Engineer: The target is a putative methyltransferase from Yellowstone lake phycodnavirus 2: MAGYMPKSKTDKWQTPPELYNKLNSEFNFNFDPCPIEWEQGDPDGLAIDWGSSTFVNPPYSKVALWIKKSHEEWKKGKTVVMLINAITDTKAFHEYIYGQAEIRFLKGRVSFINPEEPDKKQPSPKPSMLVIFRV

The starting antibody Fv, with its heavy chain (HC) and light chain (LC) each numbered sequentially, is: VH: EVQLVESGGGLVQPGRSLRLSCAASGFSLVIYSMHWVRQVPGKGLEWVSGIRSYSSDSGYVKSVKGRFTISRDNAKNSLYLQMNSLRAEDTALYYCVKYNAGRRSGGGIDSWGQGTLVTVSS VL: DIQMTQSPSTLSASVGDRVTITCRASQSIDDYLAWYQQKPGKAPKFLIYKATNLARGTPSRFSGSGDGTEFSLTISSLQPDDFATYYCLETYKLPFTFGQGTKVEIK

A model of the two together, with the target as the first chain:
């Protein structure tokens, strides 16, 4: 009965290289708090201090925690750019983003990369925005 | 198909500099952490340096820290190793390598270039 | 830094033999160990990841075992194509460390 489109087994999607490269030319990112791990050496990005120019593509199931952390790091003097769904009705959006960050709405659907199958791009089911906490 | 092609090796005197280049094709280099591994002729493999996917965060083996700088140019899909203050013990074949942390091939270097030879000698 | 000790340094064997190469870590690396095969003049070839899993294209006569500090690569029935040098690599933390290598030679 129900549509059986398989749900993603990961809530952590890689940013398309062309989008990342364009943002990086503007912001010169030096830190990623949500990396694909090197293995057992990686600290929890929510629990550590960030670099001076940080790009955040967070796990979508935990985006509110990452919004709060991004705001905290910005208050410490860091530039933070988030790539998240354009969902503007949440408590986290109104508490940390609205009236405080620059927002850029992205045209079209971002084709994220599945880290397990990088040749198979998956369009976001929702519109995306950039949230920019500029120093 | 994934290819990694190194260049920039050669014969240099101690104290001089070289810049190694690695042209990647068949994938977007920014997706993976990229590394340099070297092999002294007739000897084993040594990890030298790495740079993370989607950032400039990088690491170095202790013997090259402060002398070598890894970098990447995402527009040219290329990886670099700037090697300053070269020493005789830096003589080796230098490989450009792709690291895959994904579960299916998980936790390993899954692609190697052919290597470029660096000889540091008076 | 983690030290990886590989043994033996050289192993002489005949086609059809069962061969085992061992790798010991100076501290626990859980299962974050990979195995590579290298032939003269060629880049290393990825054989095994996460201690026990065959990489794509690795023949089934290869197997890996171990976790923690003690690891083994076994070739159940040595073939002519298997005469090469084998390296383990820990991928637990930077700097990543290779074993010294084991050369498998024809007897």

Analyst: All structures and binding effects here are computed rather than measured.

Engineer: HC R52 lies against target P35 and W38 and forms a salt bridge with D42. In what direction, if any, would HC R52Y move binding?

Analyst: Sharply downward, by prediction. The variant has no reliable pose, so its contacts are unknown. Tyrosine cannot supply the positive charge that pairs with target D42, which may explain the loss.

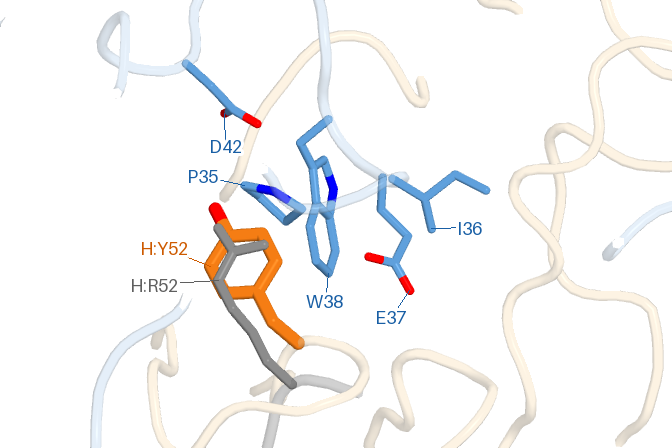
HC R52Y is shown near target P35, W38 and D42, with the old side chain gray, the new one orange and target residues blue. Each close-up shows one of several predicted models, with close polar atoms joined by dashes; the text goes by what most predictions agree on, which may be fewer bonds.

Engineer: HC R104 makes a backbone hydrogen bond to target E116 and rests against E117, forming a salt bridge. Is HC R104K likely to hurt the interaction?

Analyst: No, predicted binding stays about the same, so arginine remains. Lysine keeps the backbone bond and leans on target E116 instead of E117. That particular salt bridge seems dispensable, at least with another long, positive side chain here.

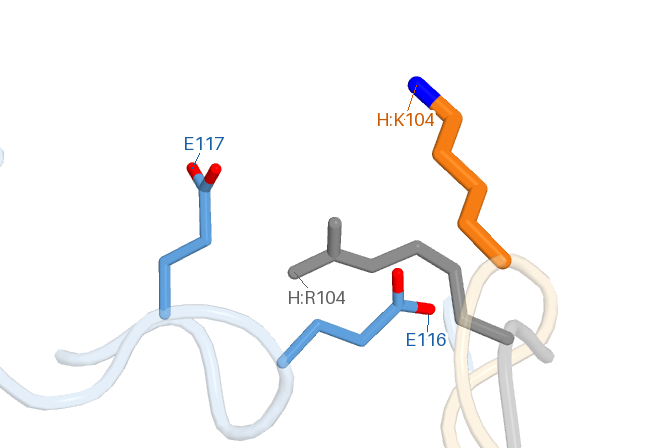
HC R104K is shown with target E116 and E117.

Engineer: HC S55 only grazes target Y20, F31 and D32. Explain what HC S55N does to binding.

Analyst: It severely impairs predicted binding. The variant cannot be placed with confidence, so no contacts explain the drop. Possibly the space beside the target fits serine but not a larger amide.

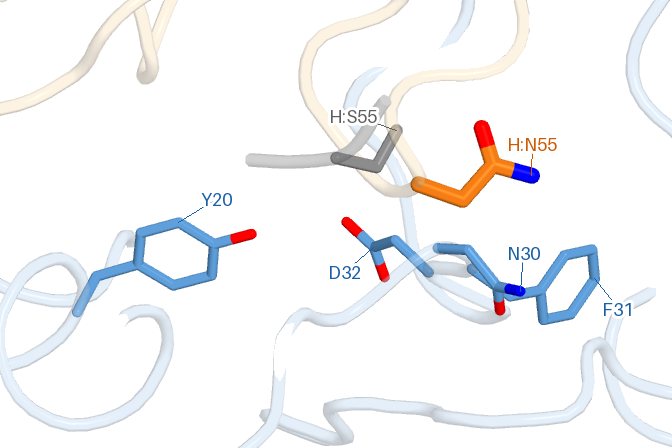
HC S55N is laid onto the earlier design's pose, beside target Y20, N30, F31 and D32.

Engineer: HC S53 makes faint contact with target D32 and I36. Which direction does binding move with HC S53Y?

Analyst: Steeply downward in the prediction, leaving the starting design as the current lead. No dependable pose emerges, though an aromatic ring could plausibly crowd this target loop.

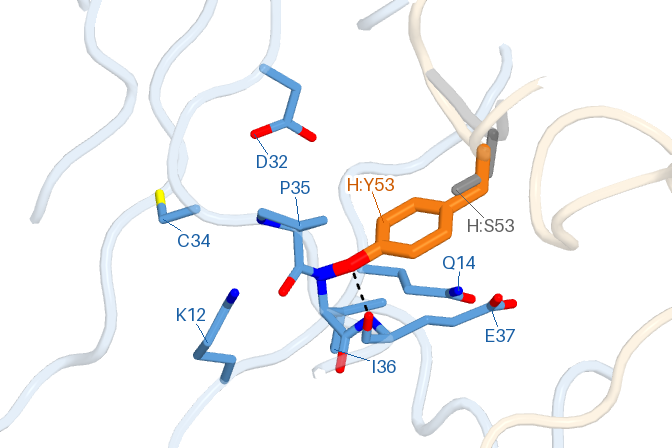
HC S53Y is shown among target residues including Q14, D32, P35 and I36.

Engineer: HC R103 makes a backbone hydrogen bond to target E116. Imagine a variant differing from the current lead only by HC R103K. How would its affinity compare?

Analyst: Its predicted affinity is higher, and it becomes the current lead. Lysine retains the backbone bond, while HC Y99 loses its packing against target W38. These contacts do not account for the gain.

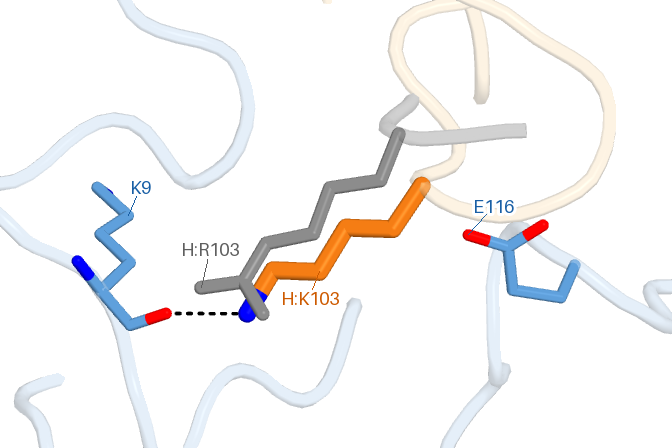
HC R103K is shown with target K9 and E116.

Engineer: In this lead, HC R104 rests against target E116 and makes a backbone hydrogen bond to it. In what direction, if any, would HC R104N move binding?

Analyst: Downward, according to the prediction, so arginine stays. Asparagine only skims target K9, T10 and E116. Since lysine is tolerated, the position probably benefits from length, positive charge or both beside this acidic stretch.

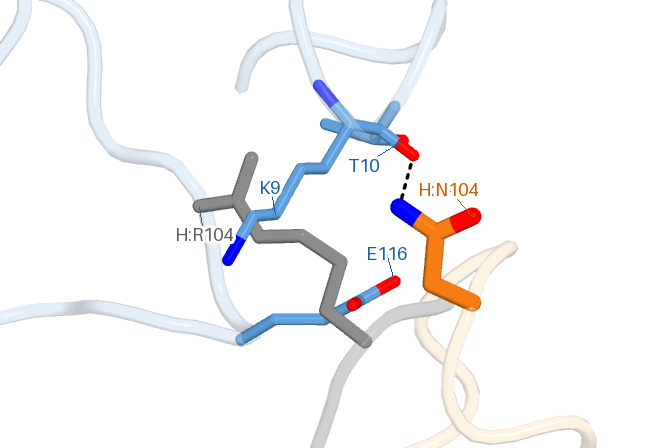
HC R104N is shown near target K9, T10 and E116, with the old binder laid onto the new pose.

Engineer: HC N100 just brushes target P115. Is HC N100I likely to hurt the interaction?

Analyst: No, modelled binding is roughly unchanged, and the substitution is not kept. Isoleucine finds no consistent contact with the target, suggesting that its added hydrophobic surface has nothing to cover.

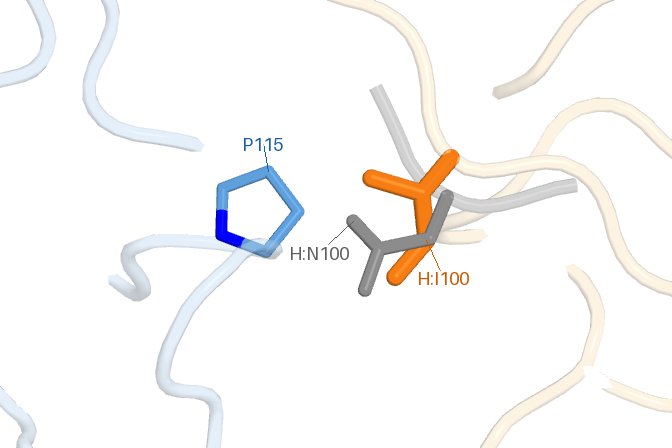
HC N100I is shown with target P115.

Engineer: LC Y32 both packs against target Q40 and hydrogen-bonds to it. Explain what LC Y32H does to binding.

Analyst: It impairs predicted binding, so tyrosine stays. Histidine still hydrogen-bonds to target Q40 but loses the packing, and LC L94 loses both its packing and its backbone bond with target E39. The larger ring may help seat the light chain against this loop.

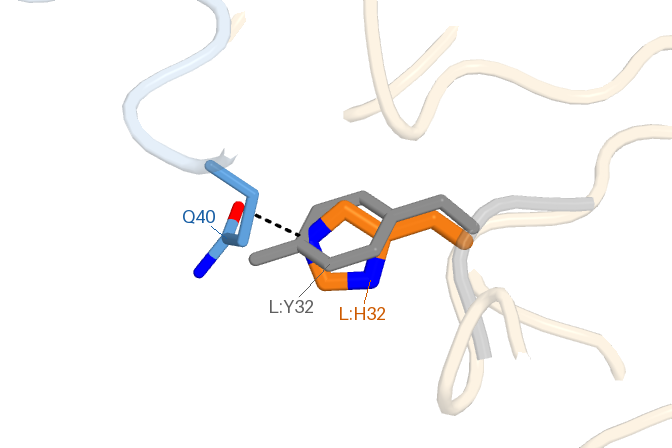
LC Y32H is shown with target Q40.

Engineer: In the current lead, HC S53 lightly touches target D32. Which direction does binding move with HC S53K?

Analyst: Far downward, as computed. Lysine hydrogen-bonds to target Q14 and lies against I36, but LC L94 loses its backbone bond to target E39. Making room for the long side chain may shift the binder, costing more than the new contacts return.

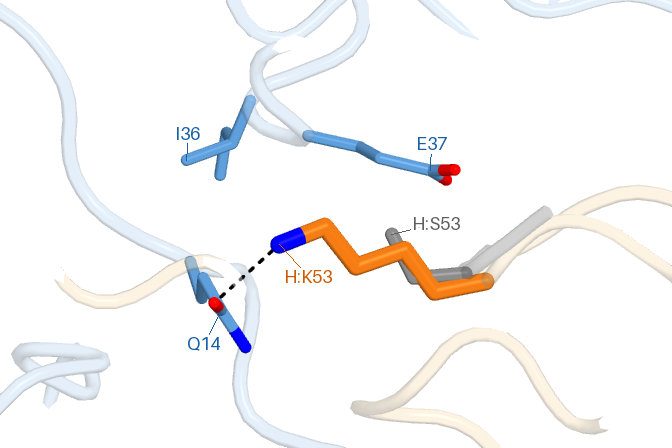
HC S53K is shown with target Q14, I36 and E37.

Engineer: Take that same serine beside target D32, and imagine a variant differing only by HC S53Y, this time with HC K103 present. How would its affinity compare?

Analyst: Its expected affinity is much lower than the current lead's, again without a trustworthy pose. Both an aromatic and a flexible, charged replacement fare badly, which points to size as the likely problem. Serine stays.

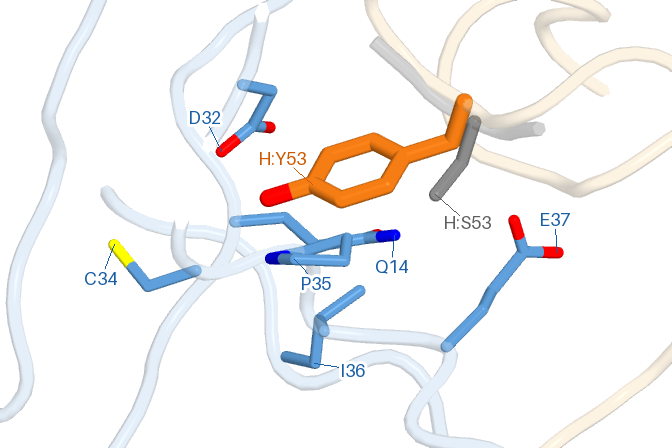
HC S53Y is shown near target Q14, D32 and C34 through E37.

Engineer: HC S56 has only glancing contact with target N30. In what direction, if any, would HC S56P move binding?

Analyst: Upward, by prediction, and this variant becomes the current lead. Proline sits more fully against target N30. Its ring also restricts the backbone, which may hold CDR-H2 in a shape that suits the target.

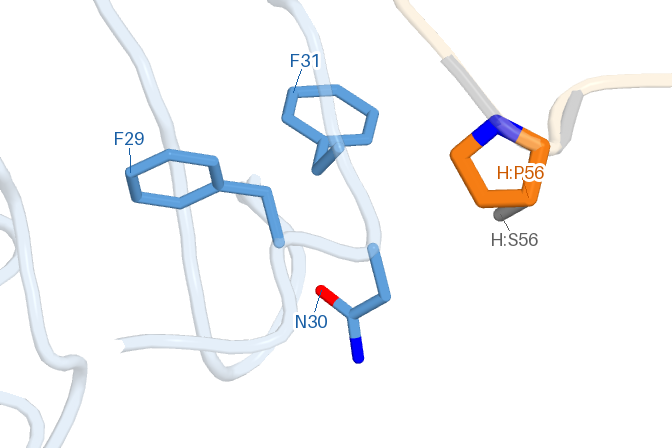
HC S56P is shown with target F29, N30 and F31.

Engineer: HC S28 rests on target P17. Is HC S28D likely to hurt the interaction?

Analyst: No, it is predicted to help, and it joins the current lead. Aspartate rests on the same proline and gains no new partner, so the contacts leave the improvement unexplained.

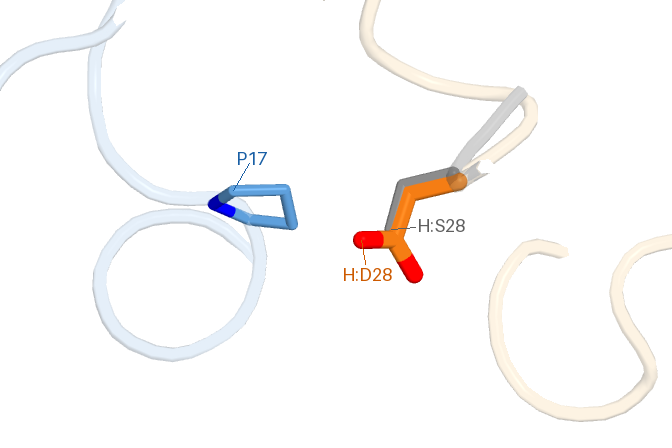
HC S28D is shown with target P17.

Engineer: HC I31 makes a backbone hydrogen bond to target Q14 and nestles against P17 and I113. Explain what HC I31T does to binding.

Analyst: It weakens modelled binding, so isoleucine stays. Threonine preserves the backbone bond and the contact with target P17 but no longer packs against I113. Spanning those two nonpolar residues probably takes the larger, hydrophobic side chain.

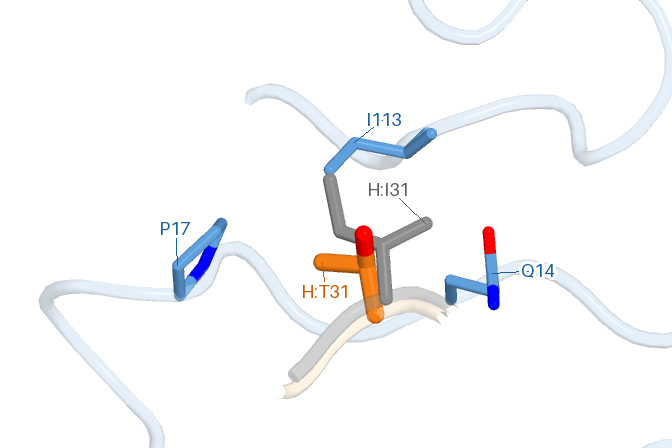
HC I31T is shown with target Q14, P17 and I113.

Engineer: HC Y99 now only grazes target W38. Which direction does binding move with HC Y99A?

Analyst: Predicted binding stays about flat, and the substitution is not adopted. Alanine has no lasting target contact. Elsewhere, HC K103 gains packing against target E37, HC K103 and R104 lose their backbone bonds to target E116, and LC Y32 loses its hydrogen bond to target Q40. The ring of HC Y99 seems to add little directly, though why those lost bonds cost so little is unclear.

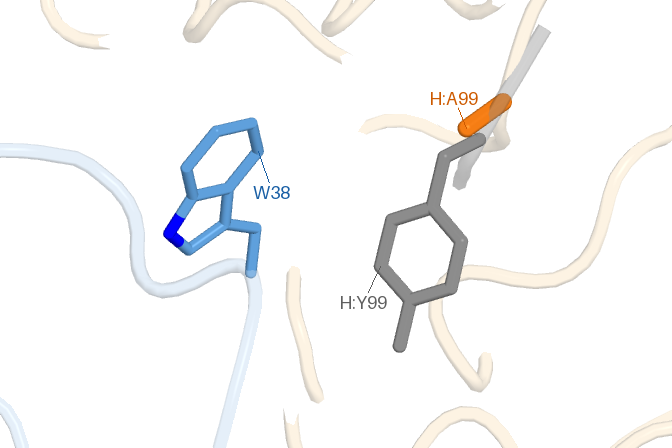
HC Y99A is shown with target W38.

Engineer: Which design is best overall?

Analyst: The one carrying HC S28D, S56P and R103K, which is predicted to bind far better than the start and has a confidently modelled interface: VH: EVQLVESGGGLVQPGRSLRLSCAASGFDLVIYSMHWVRQVPGKGLEWVSGIRSYSPDSGYVKSVKGRFTISRDNAKNSLYLQMNSLRAEDTALYYCVKYNAGKRSGGGIDSWGQGTLVTVSS VL: DIQMTQSPSTLSASVGDRVTITCRASQSIDDYLAWYQQKPGKAPKFLIYKATNLARGTPSRFSGSGDGTEFSLTISSLQPDDFATYYCLETYKLPFTFGQGTKVEIK

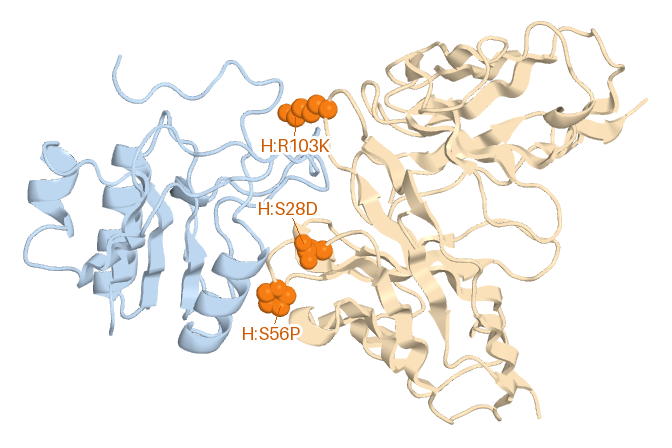
The whole final complex is shown with the target pale blue, the binder pale orange and the side chains that differ from the start as orange spheres.

Engineer: What does this target want from a binder?

Analyst: The predictions favor a binder that grips the target loop from P35 to D42. HC S33, H35 and R52 and LC L94 gather around target W38, with the arginine also pairing with target D42. LC Y32 and Y92 hold target Q40, and tyrosine is preferred over histidine at LC 32.

Along target Q14 to N21, the modelled interface uses nonpolar packing from HC V30, I31 and Y54 and hydrogen bonds from HC I31, Y54 and N74. Of these, only HC I31 is probed by substitution, and it appears to need enough hydrophobic bulk to reach target I113. Aspartate is favored over serine at HC 28, as is proline at HC 56. Beside target E116, the predictions favor lysine at HC 103 and a long, positive side chain at HC 104.

They argue against enlarging HC S53 or S55, trading HC R52 for tyrosine, or putting smaller polar residues at HC 31, HC 104 or LC 32. Light contact does not by itself mean spare room: HC 99 and 100 tolerate their substitutions, but HC 53 and 55 look best kept small.